# Substitutions in a minibinder against an excinuclease ATPase subunit

The target was an excinuclease ATPase subunit from Comamonas.

Target sequence: MNALKYACALLLVCGSLGAAHARDTQLLVPLDEVIQMGLADGKLDGSVTFHLSGAAAPAVKEALGDDVSNKKTNGVGKDDLTACRWAALSALIAFQASAKKRGADAVVDMHSVYKGNNVKDPVNFECHAGNIVVGVALKGSYAKTR

Starting binder: MVFTIEELRELMKAVDPMMDEEEFQEIVKFLREQGGLTVETITKYLRKNVPFLSEEDFELMRKELKKFAAQFLKEWNKAHGQ

Predicted complex (target, then binder):
């Protein structure tokens, strides 16, 4: 018997810990994957760019306010990463619509404000997965850069 | 299956990590308007507040919620002496 067999047995014991208990799993997920998904699906049209706090962003010529988008998605029947991408896409769609109404061409300084905690990451958005519902709480600042 | 307020609060925290106390109070109000604090009314709440559900996705979510809630109450009753 090799070490792989014992590793599988150990994982099975650990895997049973999640049944019927409160879950709040944090995931840090690349935002660019969501932007590309939204562009491919036609839900984002490229008129508004999205920039996480600490990431490279175009110079702000005019600040047009800020916003928080709290978006949820169904976590049942899909892995947490997939659900996180859908939740974030829902937030980006809302940001795009509001940016257009304000005359903004960018949303900058984007970061998580989940439960009032600022989580800033220049590559990833923060997502929280529960037993049924998965969600994001994203803050962003509308800007005119062109 | 019928929940006390305390059971419901902890169940909903496990279901939806985004939920805060303000939303919990709105949930309680909605469930009571729909007929009580039950798995069935929680399902109605989730359908209203979790978008992009096909009928197949909704049925899967309903089944999983029912299973999760049953296990939750079993563990709750064990911890609280019934």
């Amino acid at each position: 018997m090799n070490a792989l067999k014992y590793a599988c047995a150990l994982l099975l014991v650990c895997g049973s810990l999640g049944a019927a208990h409160a879950r709040d799993t944090q995931l840090l997920v690349p935002l660019d994957e969501v932007i590309q998904m939204g562009l491919a699906d036609g839900k984002l049209d490229g008129s508004v760019t999205f920039h996480l706090s600490g990431a490279a962003a175009p110079a702000v010529k005019e600040a047009l306010g800020d916003d928080v988008s709290n978006k949820k998605t169904n976590g049942v029947g899909k892995d947490d990463l997939t659900a996180c991408r859908w939740a974030a896409l829902s937030a980006l769609i809302a940001f795009q619509a509001s940016a257009k109404k304000r005359g903004a061409d960018a949303v900058v300084d984007m970061h998580s404000v989940y439960k009032g905690n600022n989580v800033k990451d220049p590559v990833n958005f923060e997502c929280h997965a529960g037993n049924i519902v998965v969600g994001v709480a994203l803050k962003g600042s509308y800007a005119k850069t062109r | 299956m019928v929940f006390t307020i305390e059971e419901l609060r902890e169940l909903m925290k496990a279901v939806d990590p985004m939920m805060d106390e303000e939303e919990f109070q709105e949930i309680v109000k909605f469930l009571r308007e729909q007929g009580g604090l039950t798995v069935e009314t929680i399902t109605k709440y989730l359908r209203k507040n979790v978008p992009f559900l096909s009928e197949e996705d909704f049925e899967l979510m309903r089944k999983e919620l029912k299973k999760f809630a049953a296990q939750f109450l079993k563990e709750w009753n064990k911890a609280h002496g019934q």

All structures and binding outcomes described here were computed, and none was tested by experiment.

## Glu23Tyr

On this prediction, Glu23Tyr made binding much weaker. Glu23, in the binder's second helix, had formed a salt bridge with target Lys72, whereas the variant had no reliable placement on the target. A neutral ring cannot replace that charge pairing, which probably explains the loss.

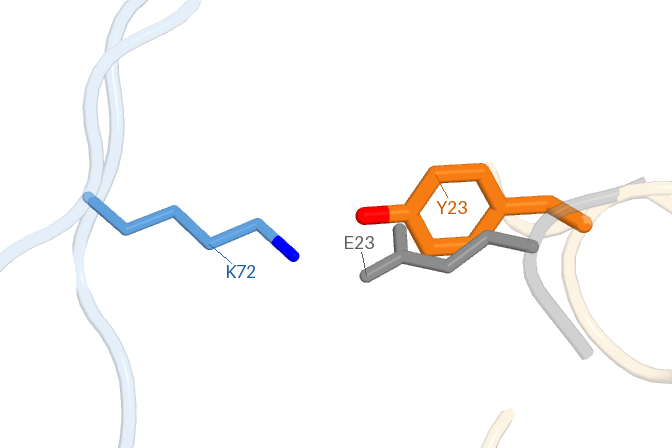
Glu23Tyr overlaid on the earlier pose, with the old side chain gray, the new one orange and target Lys72 blue. These views use one predicted model apiece and draw its polar contacts as dashes; the description keeps to bonds found in a majority of the models.

## Pro17Met

Once Pro17Met was made, the modeled interaction was severely undermined. This binder loop proline had rested against target Asp24, His128, Ala129 and Gly130, its backbone hydrogen-bonded to target Tyr114. Methionine gave no dependable complex, perhaps because it freed a backbone that the ring had restrained.

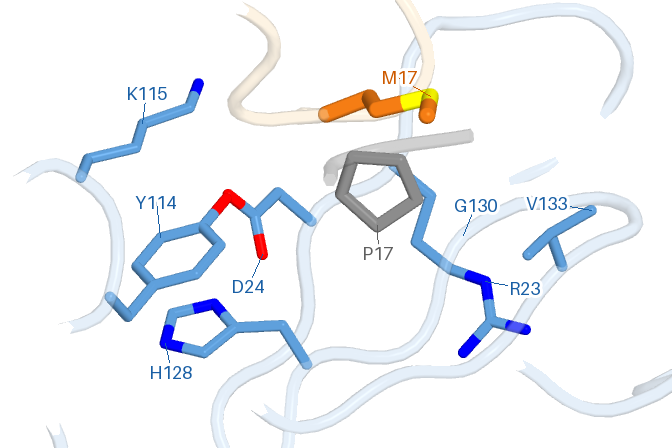
Pro17Met overlaid on the earlier pose, near target Asp24, Tyr114 and His128.

## Asp16Lys + Glu64Lys

Asp16Lys + Glu64Lys was predicted to be strongly unfavorable. Binder Asp16 had touched target Val133 and paired with target Lys72, while Glu64, in the binder's fourth helix, lay against target Val76 and Ile132. No convincing arrangement remained. Repulsion from Lys72 is plausible, although neither charge reversal was tested alone.

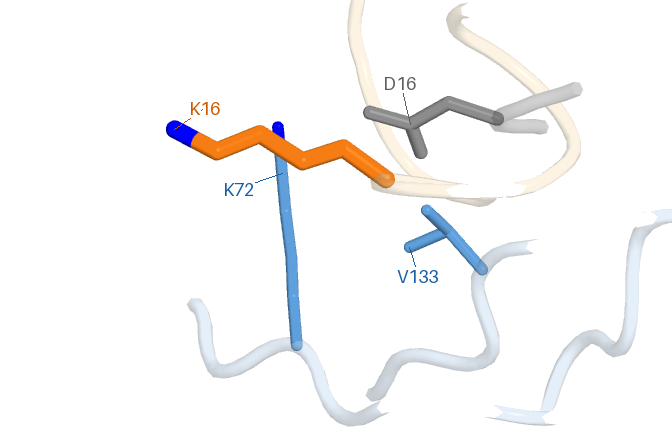
Asp16Lys overlaid on the earlier pose, beside target Lys72 and Val133.

## Glu23Ser + Met61Glu

With Glu23Ser + Met61Glu, computed affinity fell sharply, and the binder's position became uncertain. The pair removed a charge partner of target Lys72 and put a carboxylate where binder Met61 had met target Asn74 and Ile132. Either change could have been costly.

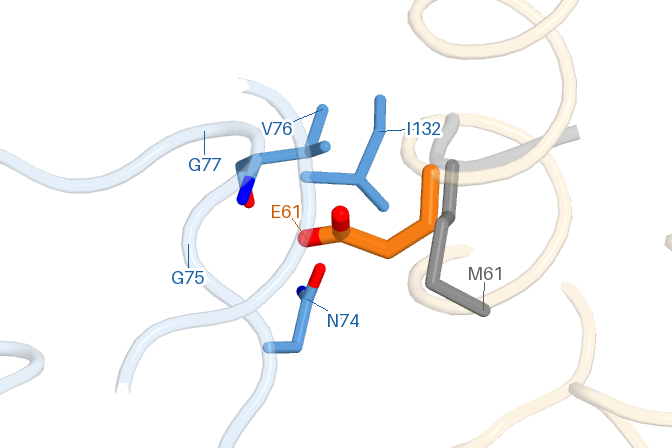
Met61Glu overlaid on the earlier pose, near target Asn74, Val76 and Ile132.

## Asp57Tyr + Phe68Tyr

Engineered into the incumbent, Asp57Tyr + Phe68Tyr greatly loosened predicted binding. In the binder's fourth helix, position 57 went from grazing target Asn74 to bonding with it through the backbone. Binder Tyr68 retained target Ala20 and hydrogen-bonded to the target backbone at His21, but lost the phenylalanine's packing against His21 and Asn131. Binder Glu64 also left target Ile132. The new bonds apparently did not repay the lost packing.

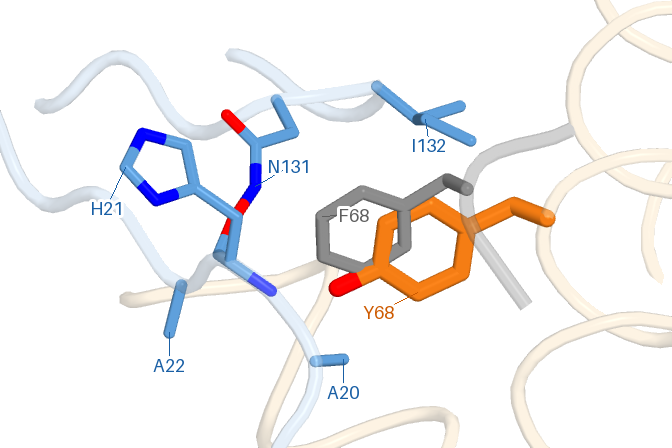
Phe68Tyr beside target Ala20, His21 and Asn131.

## Pro17Phe

Binding was likely to be far poorer after Pro17Phe. The proline's contacts gave way to an unresolved interface, suggesting that a large aromatic group could not stand in for the compact ring.

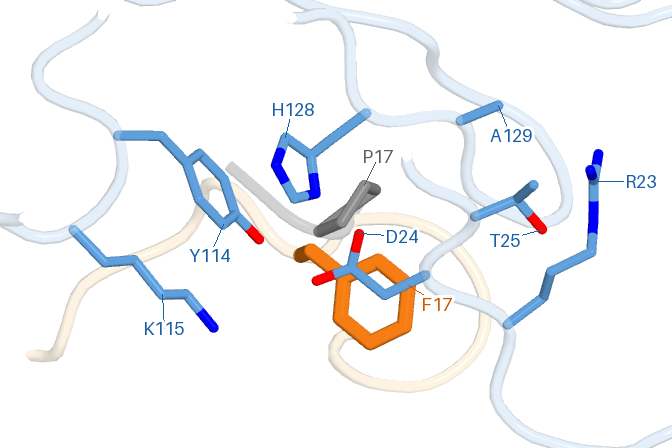
Pro17Phe overlaid on the earlier pose, near target Asp24, Tyr114 and His128.

## Pro17Val

By prediction, Pro17Val made binding much weaker, and no trustworthy complex emerged. Valine is nonpolar and close to proline in size, so ring shape or backbone restraint seemed to matter beyond hydrophobicity.

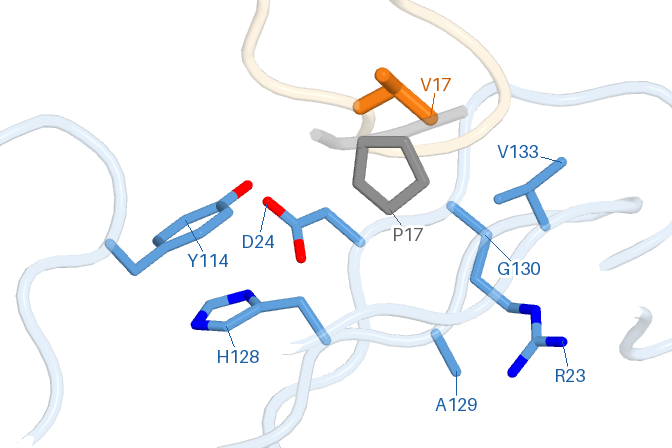
Pro17Val overlaid on the earlier pose, near target His128, Ala129 and Gly130.

## Pro17Gln

Once Pro17Gln was introduced, the computed interaction was badly undermined. The binder could not be placed with confidence. A flexible amide offered hydrogen bonds, but these apparently could not compensate for the proline's fit.

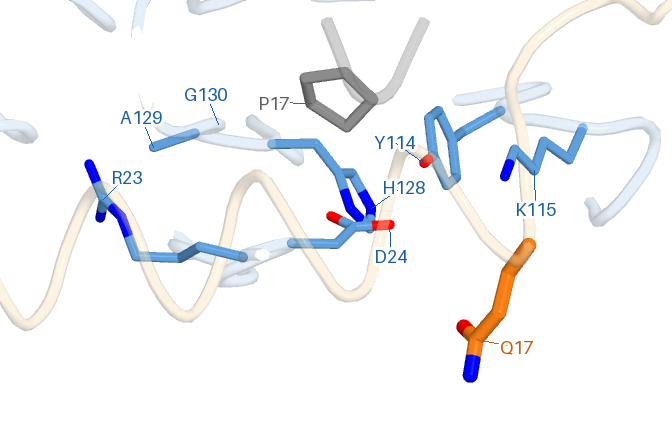
Pro17Gln overlaid on the earlier pose, near target Asp24, Tyr114 and Gly130.

## Met61His + Glu64Ile

Met61His + Glu64Ile was modeled as highly unfavorable. Both original binder residues had leaned on target Ile132, and the variant lacked a settled orientation. A polar ring and a branched chain may have fitted less readily than their flexible predecessors.

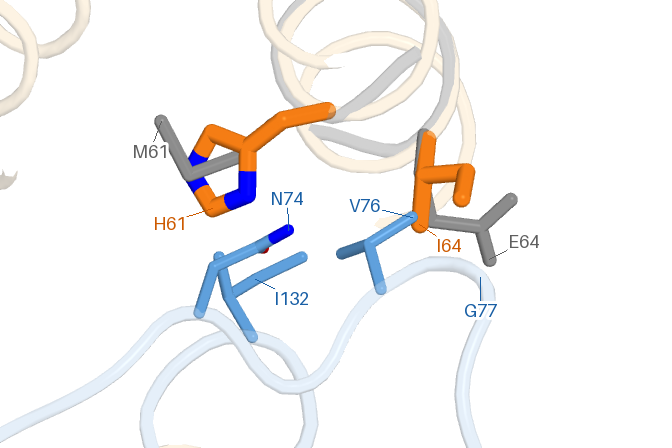
Met61His + Glu64Ile overlaid on the earlier pose, near target Asn74, Val76 and Ile132.

## Glu64Val + Phe68Ser

With Glu64Val + Phe68Ser, expected affinity dropped steeply, leaving no well-defined complex. Both binder side chains became shorter, probably withdrawing packing from the target surface around Val76, Ile132 and Ala20, though their separate costs were unknown.

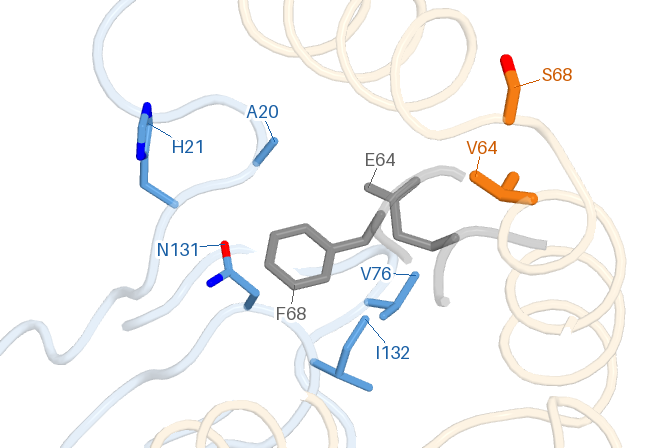
Glu64Val + Phe68Ser overlaid on the earlier pose, near target Ala20, Val76 and Ile132.

## Ala14Asn

Built into the incumbent, Ala14Asn tightened predicted binding and was carried forward. Ala14, in the binder's first helix, had touched target Ala22 and hydrogen-bonded to target Asn131. In this model the asparagine kept only the backbone-to-backbone bond with Asn131, so the contacts did not explain the gain.

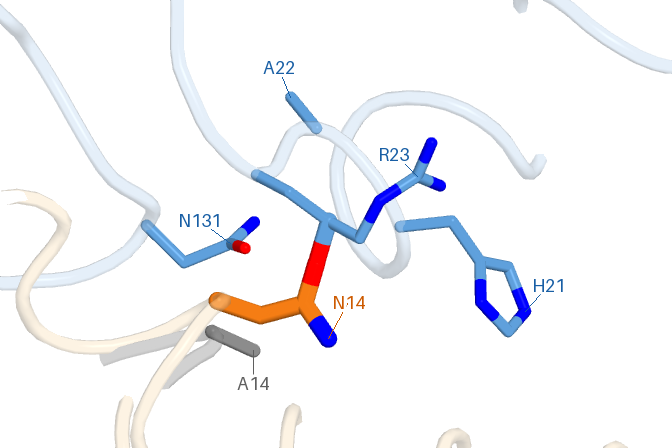
Ala14Asn beside target Ala22 and Asn131.

## Pro17Gln + Phe52Asp

Binding was expected to be far poorer after Pro17Gln + Phe52Asp. Binder loop residue Phe52 had lain against target Asn74, but the variant had no credible placement. Pro17Gln had already been damaging alone, so little could be inferred about the aspartate.

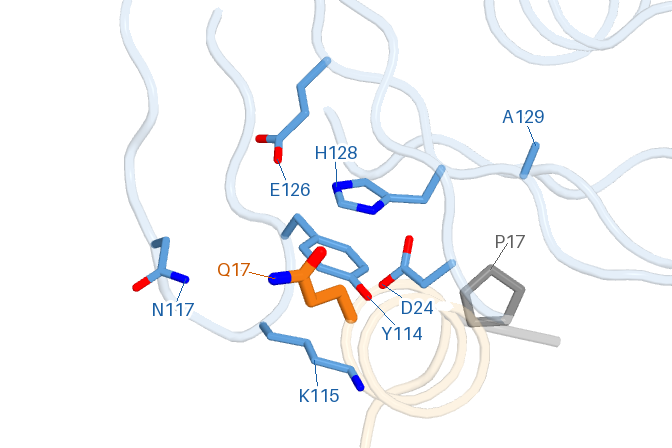
Pro17Gln overlaid on the earlier pose, near target Asp24, Tyr114 and His128.

## Pro51Glu + Phe68Leu

On this prediction, Pro51Glu + Phe68Leu made binding much stronger, and both joined Ala14Asn in the incumbent. Binder Pro51 had only skimmed target Lys72, Thr73 and Asn74. The glutamate paired its backbone with those of Lys72 and Asn74, and both bonded to and rested against Thr73. Proline lacks an amide hydrogen, so replacing it plausibly let the loop pair with this strand.

Binder residue 68 meanwhile moved from target Ala20 and Asn131 to nonpolar Ile132. Elsewhere, binder Asn14 and Pro17 gained hydrogen bonds to target Asn131 and Lys115, respectively, and binder Leu53 reached target Lys78. Neither substitution could be credited alone.

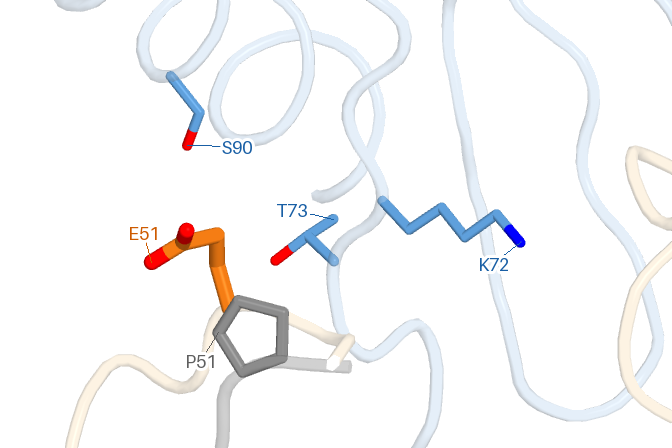
Pro51Glu beside target Lys72, Thr73 and Ser90.

## Val15Trp + Glu23Trp

Once Val15Trp + Glu23Trp was made, the modeled interaction was greatly undermined. Binder Trp15 preserved the valine's backbone bonds to target Ile132 and Val133 and its packing against Ile132. Binder Trp23 lost the salt bridge to target Lys72 and found no lasting partner. That loss echoed Glu23Tyr, although bulk at position 15 may have contributed.

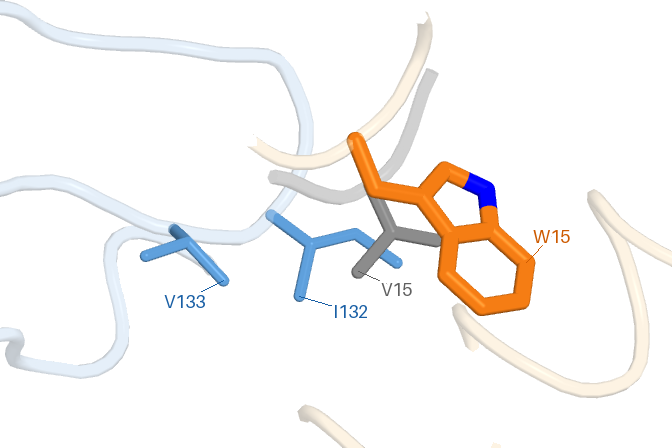
Val15Trp beside target Ile132 and Val133.

## Glu51Asn + Glu75Val

Glu51Asn + Glu75Val had essentially no predicted effect and was not retained. Binder Asn51 kept the backbone bonds, trading packing against target Thr73 for hydrogen bonds to target Ser90 and the Lys72 backbone. Binder residue 75 exchanged a hydrogen bond to target His21 for nonpolar contact with target Leu17. These exchanges may have been minor or may have canceled.

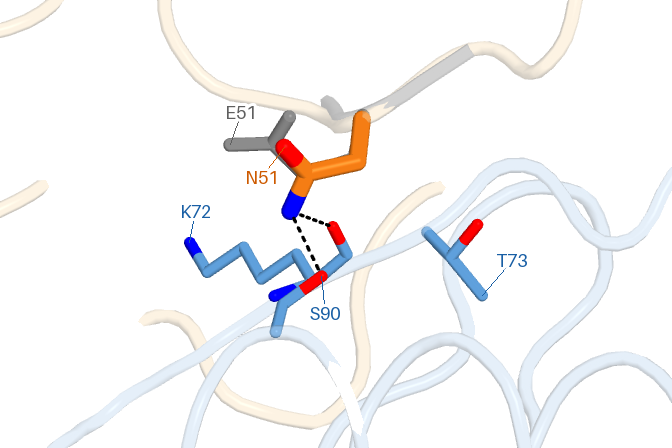
Glu51Asn beside target Lys72, Thr73 and Ser90.

## Met18Trp

With Met18Trp, computed affinity stayed about where it was, and the incumbent stood. The binder's loop methionine had touched target Lys72, Tyr114 and Gly135 through Ala137. Tryptophan kept these, reached target His128 and bonded to the backbones of His128 and Gly135. However, binder Pro17 lost target Lys115 and binder Leu53 lost target Lys78, possibly offsetting the additions.

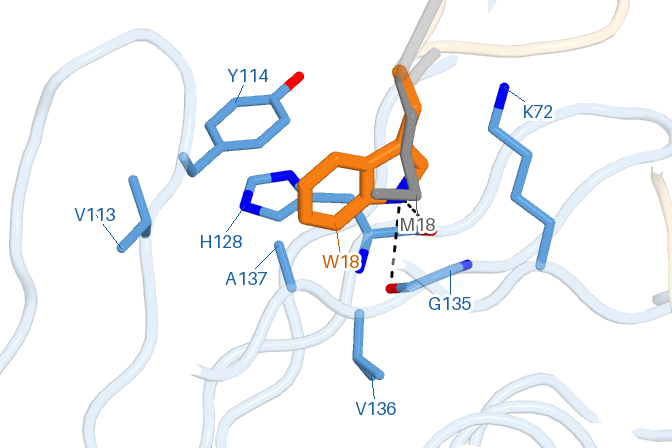
Met18Trp among target Lys72, Tyr114, His128 and Gly135.

## Leu65Tyr

Placed in the incumbent, Leu65Tyr loosened predicted binding. Both side chains, on the binder's fourth helix, merely brushed target Ile132, so the interface contacts offered no explanation.

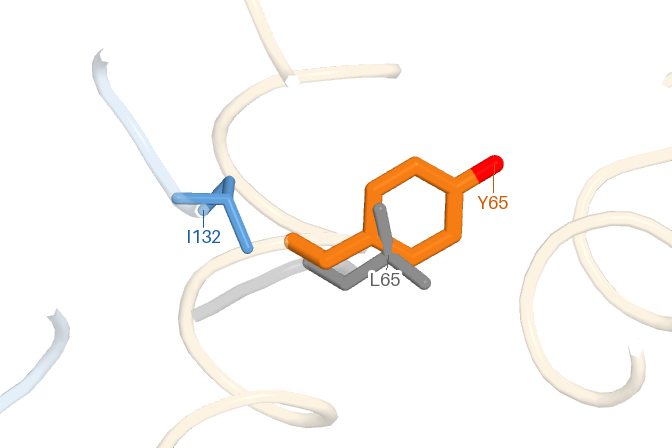
Leu65Tyr beside target Ile132.

## Val15Gln + Pro17Asn

Binding was predicted to be poorer after Val15Gln + Pro17Asn. Binder Gln15 still touched target Ile132 but lost its backbone bond there. Binder Asn17 retained target Asp24 and Tyr114 and bonded to the target backbone at Arg23, while giving up Lys115 and His128 through Gly130. Binder Asn14 also lost a bond to target Asn131, suggesting that the whole segment sat less snugly.

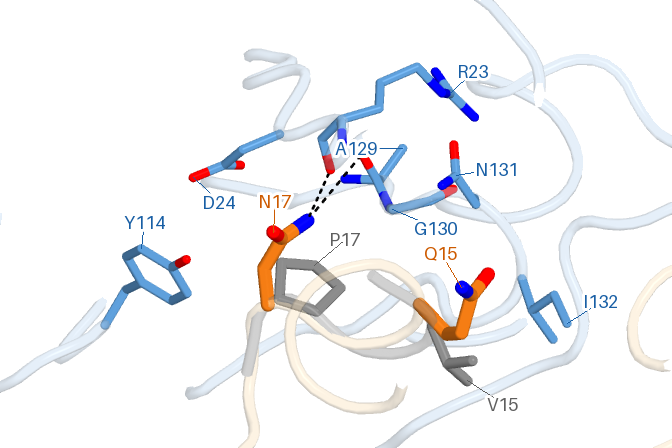
Val15Gln + Pro17Asn near target Arg23, Asp24, Tyr114 and Ile132.

## Glu51Tyr

By prediction, Glu51Tyr left binding about the same and was not adopted. Tyrosine reproduced the glutamate's backbone bonds to target Lys72, Thr73 and Asn74, and its packing against Thr73. Similar outcomes with acidic, amide and aromatic residues suggested that this position worked mainly through its backbone.

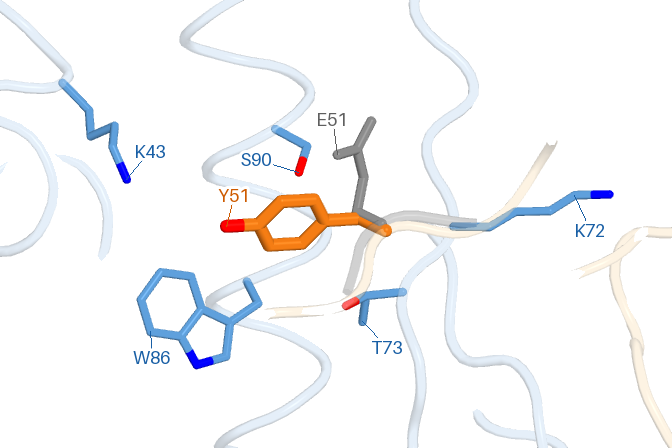
Glu51Tyr near target Lys72, Thr73, Trp86 and Ser90.

## Ala14Asn + Pro51Glu + Phe68Leu

The best design overall carried these three substitutions. It had a confidently modeled interface and was predicted to bind far better than the starting binder.

Final binder: MVFTIEELRELMKNVDPMMDEEEFQEIVKFLREQGGLTVETITKYLRKNVEFLSEEDFELMRKELKKLAAQFLKEWNKAHGQ

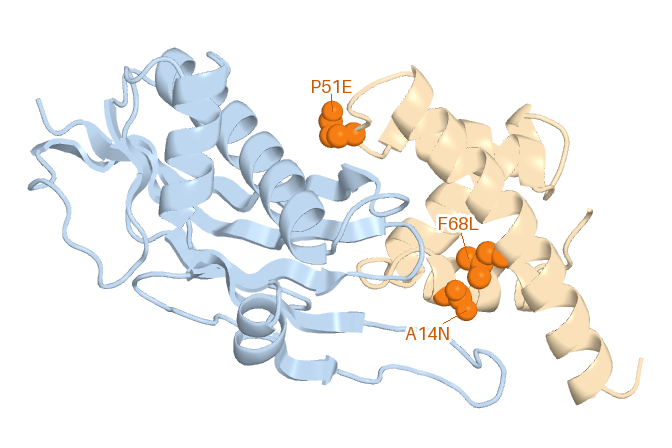
The final complex, with the target pale blue, the binder pale orange and the substituted side chains as orange spheres.

## What the predictions favored

The predictions favored backbone pairing at two sites: binder residues 14 and 15 with target Asn131 through Val133, and binder residue 51 with target Lys72 through Asn74. On the binder, asparagine was preferred to alanine at 14, and valine remained at 15. Position 51 appeared to need a backbone amide hydrogen more than any particular side chain.

Around these sites, the favored binder kept proline at 17, a large hydrophobic residue at 18, and acidic residues at 16 and 23 facing target Lys72, with the clearer evidence for Glu23. Binder Met61, Glu64 and Leu68 covered target Ile132, although these positions were changed only in pairs.

The models argued against replacing binder Pro17, removing the charge partners of target Lys72, or putting tyrosine at binder position 65. They also discouraged giving up established packing for extra hydrogen bonds, since added contacts did not reliably improve predicted binding.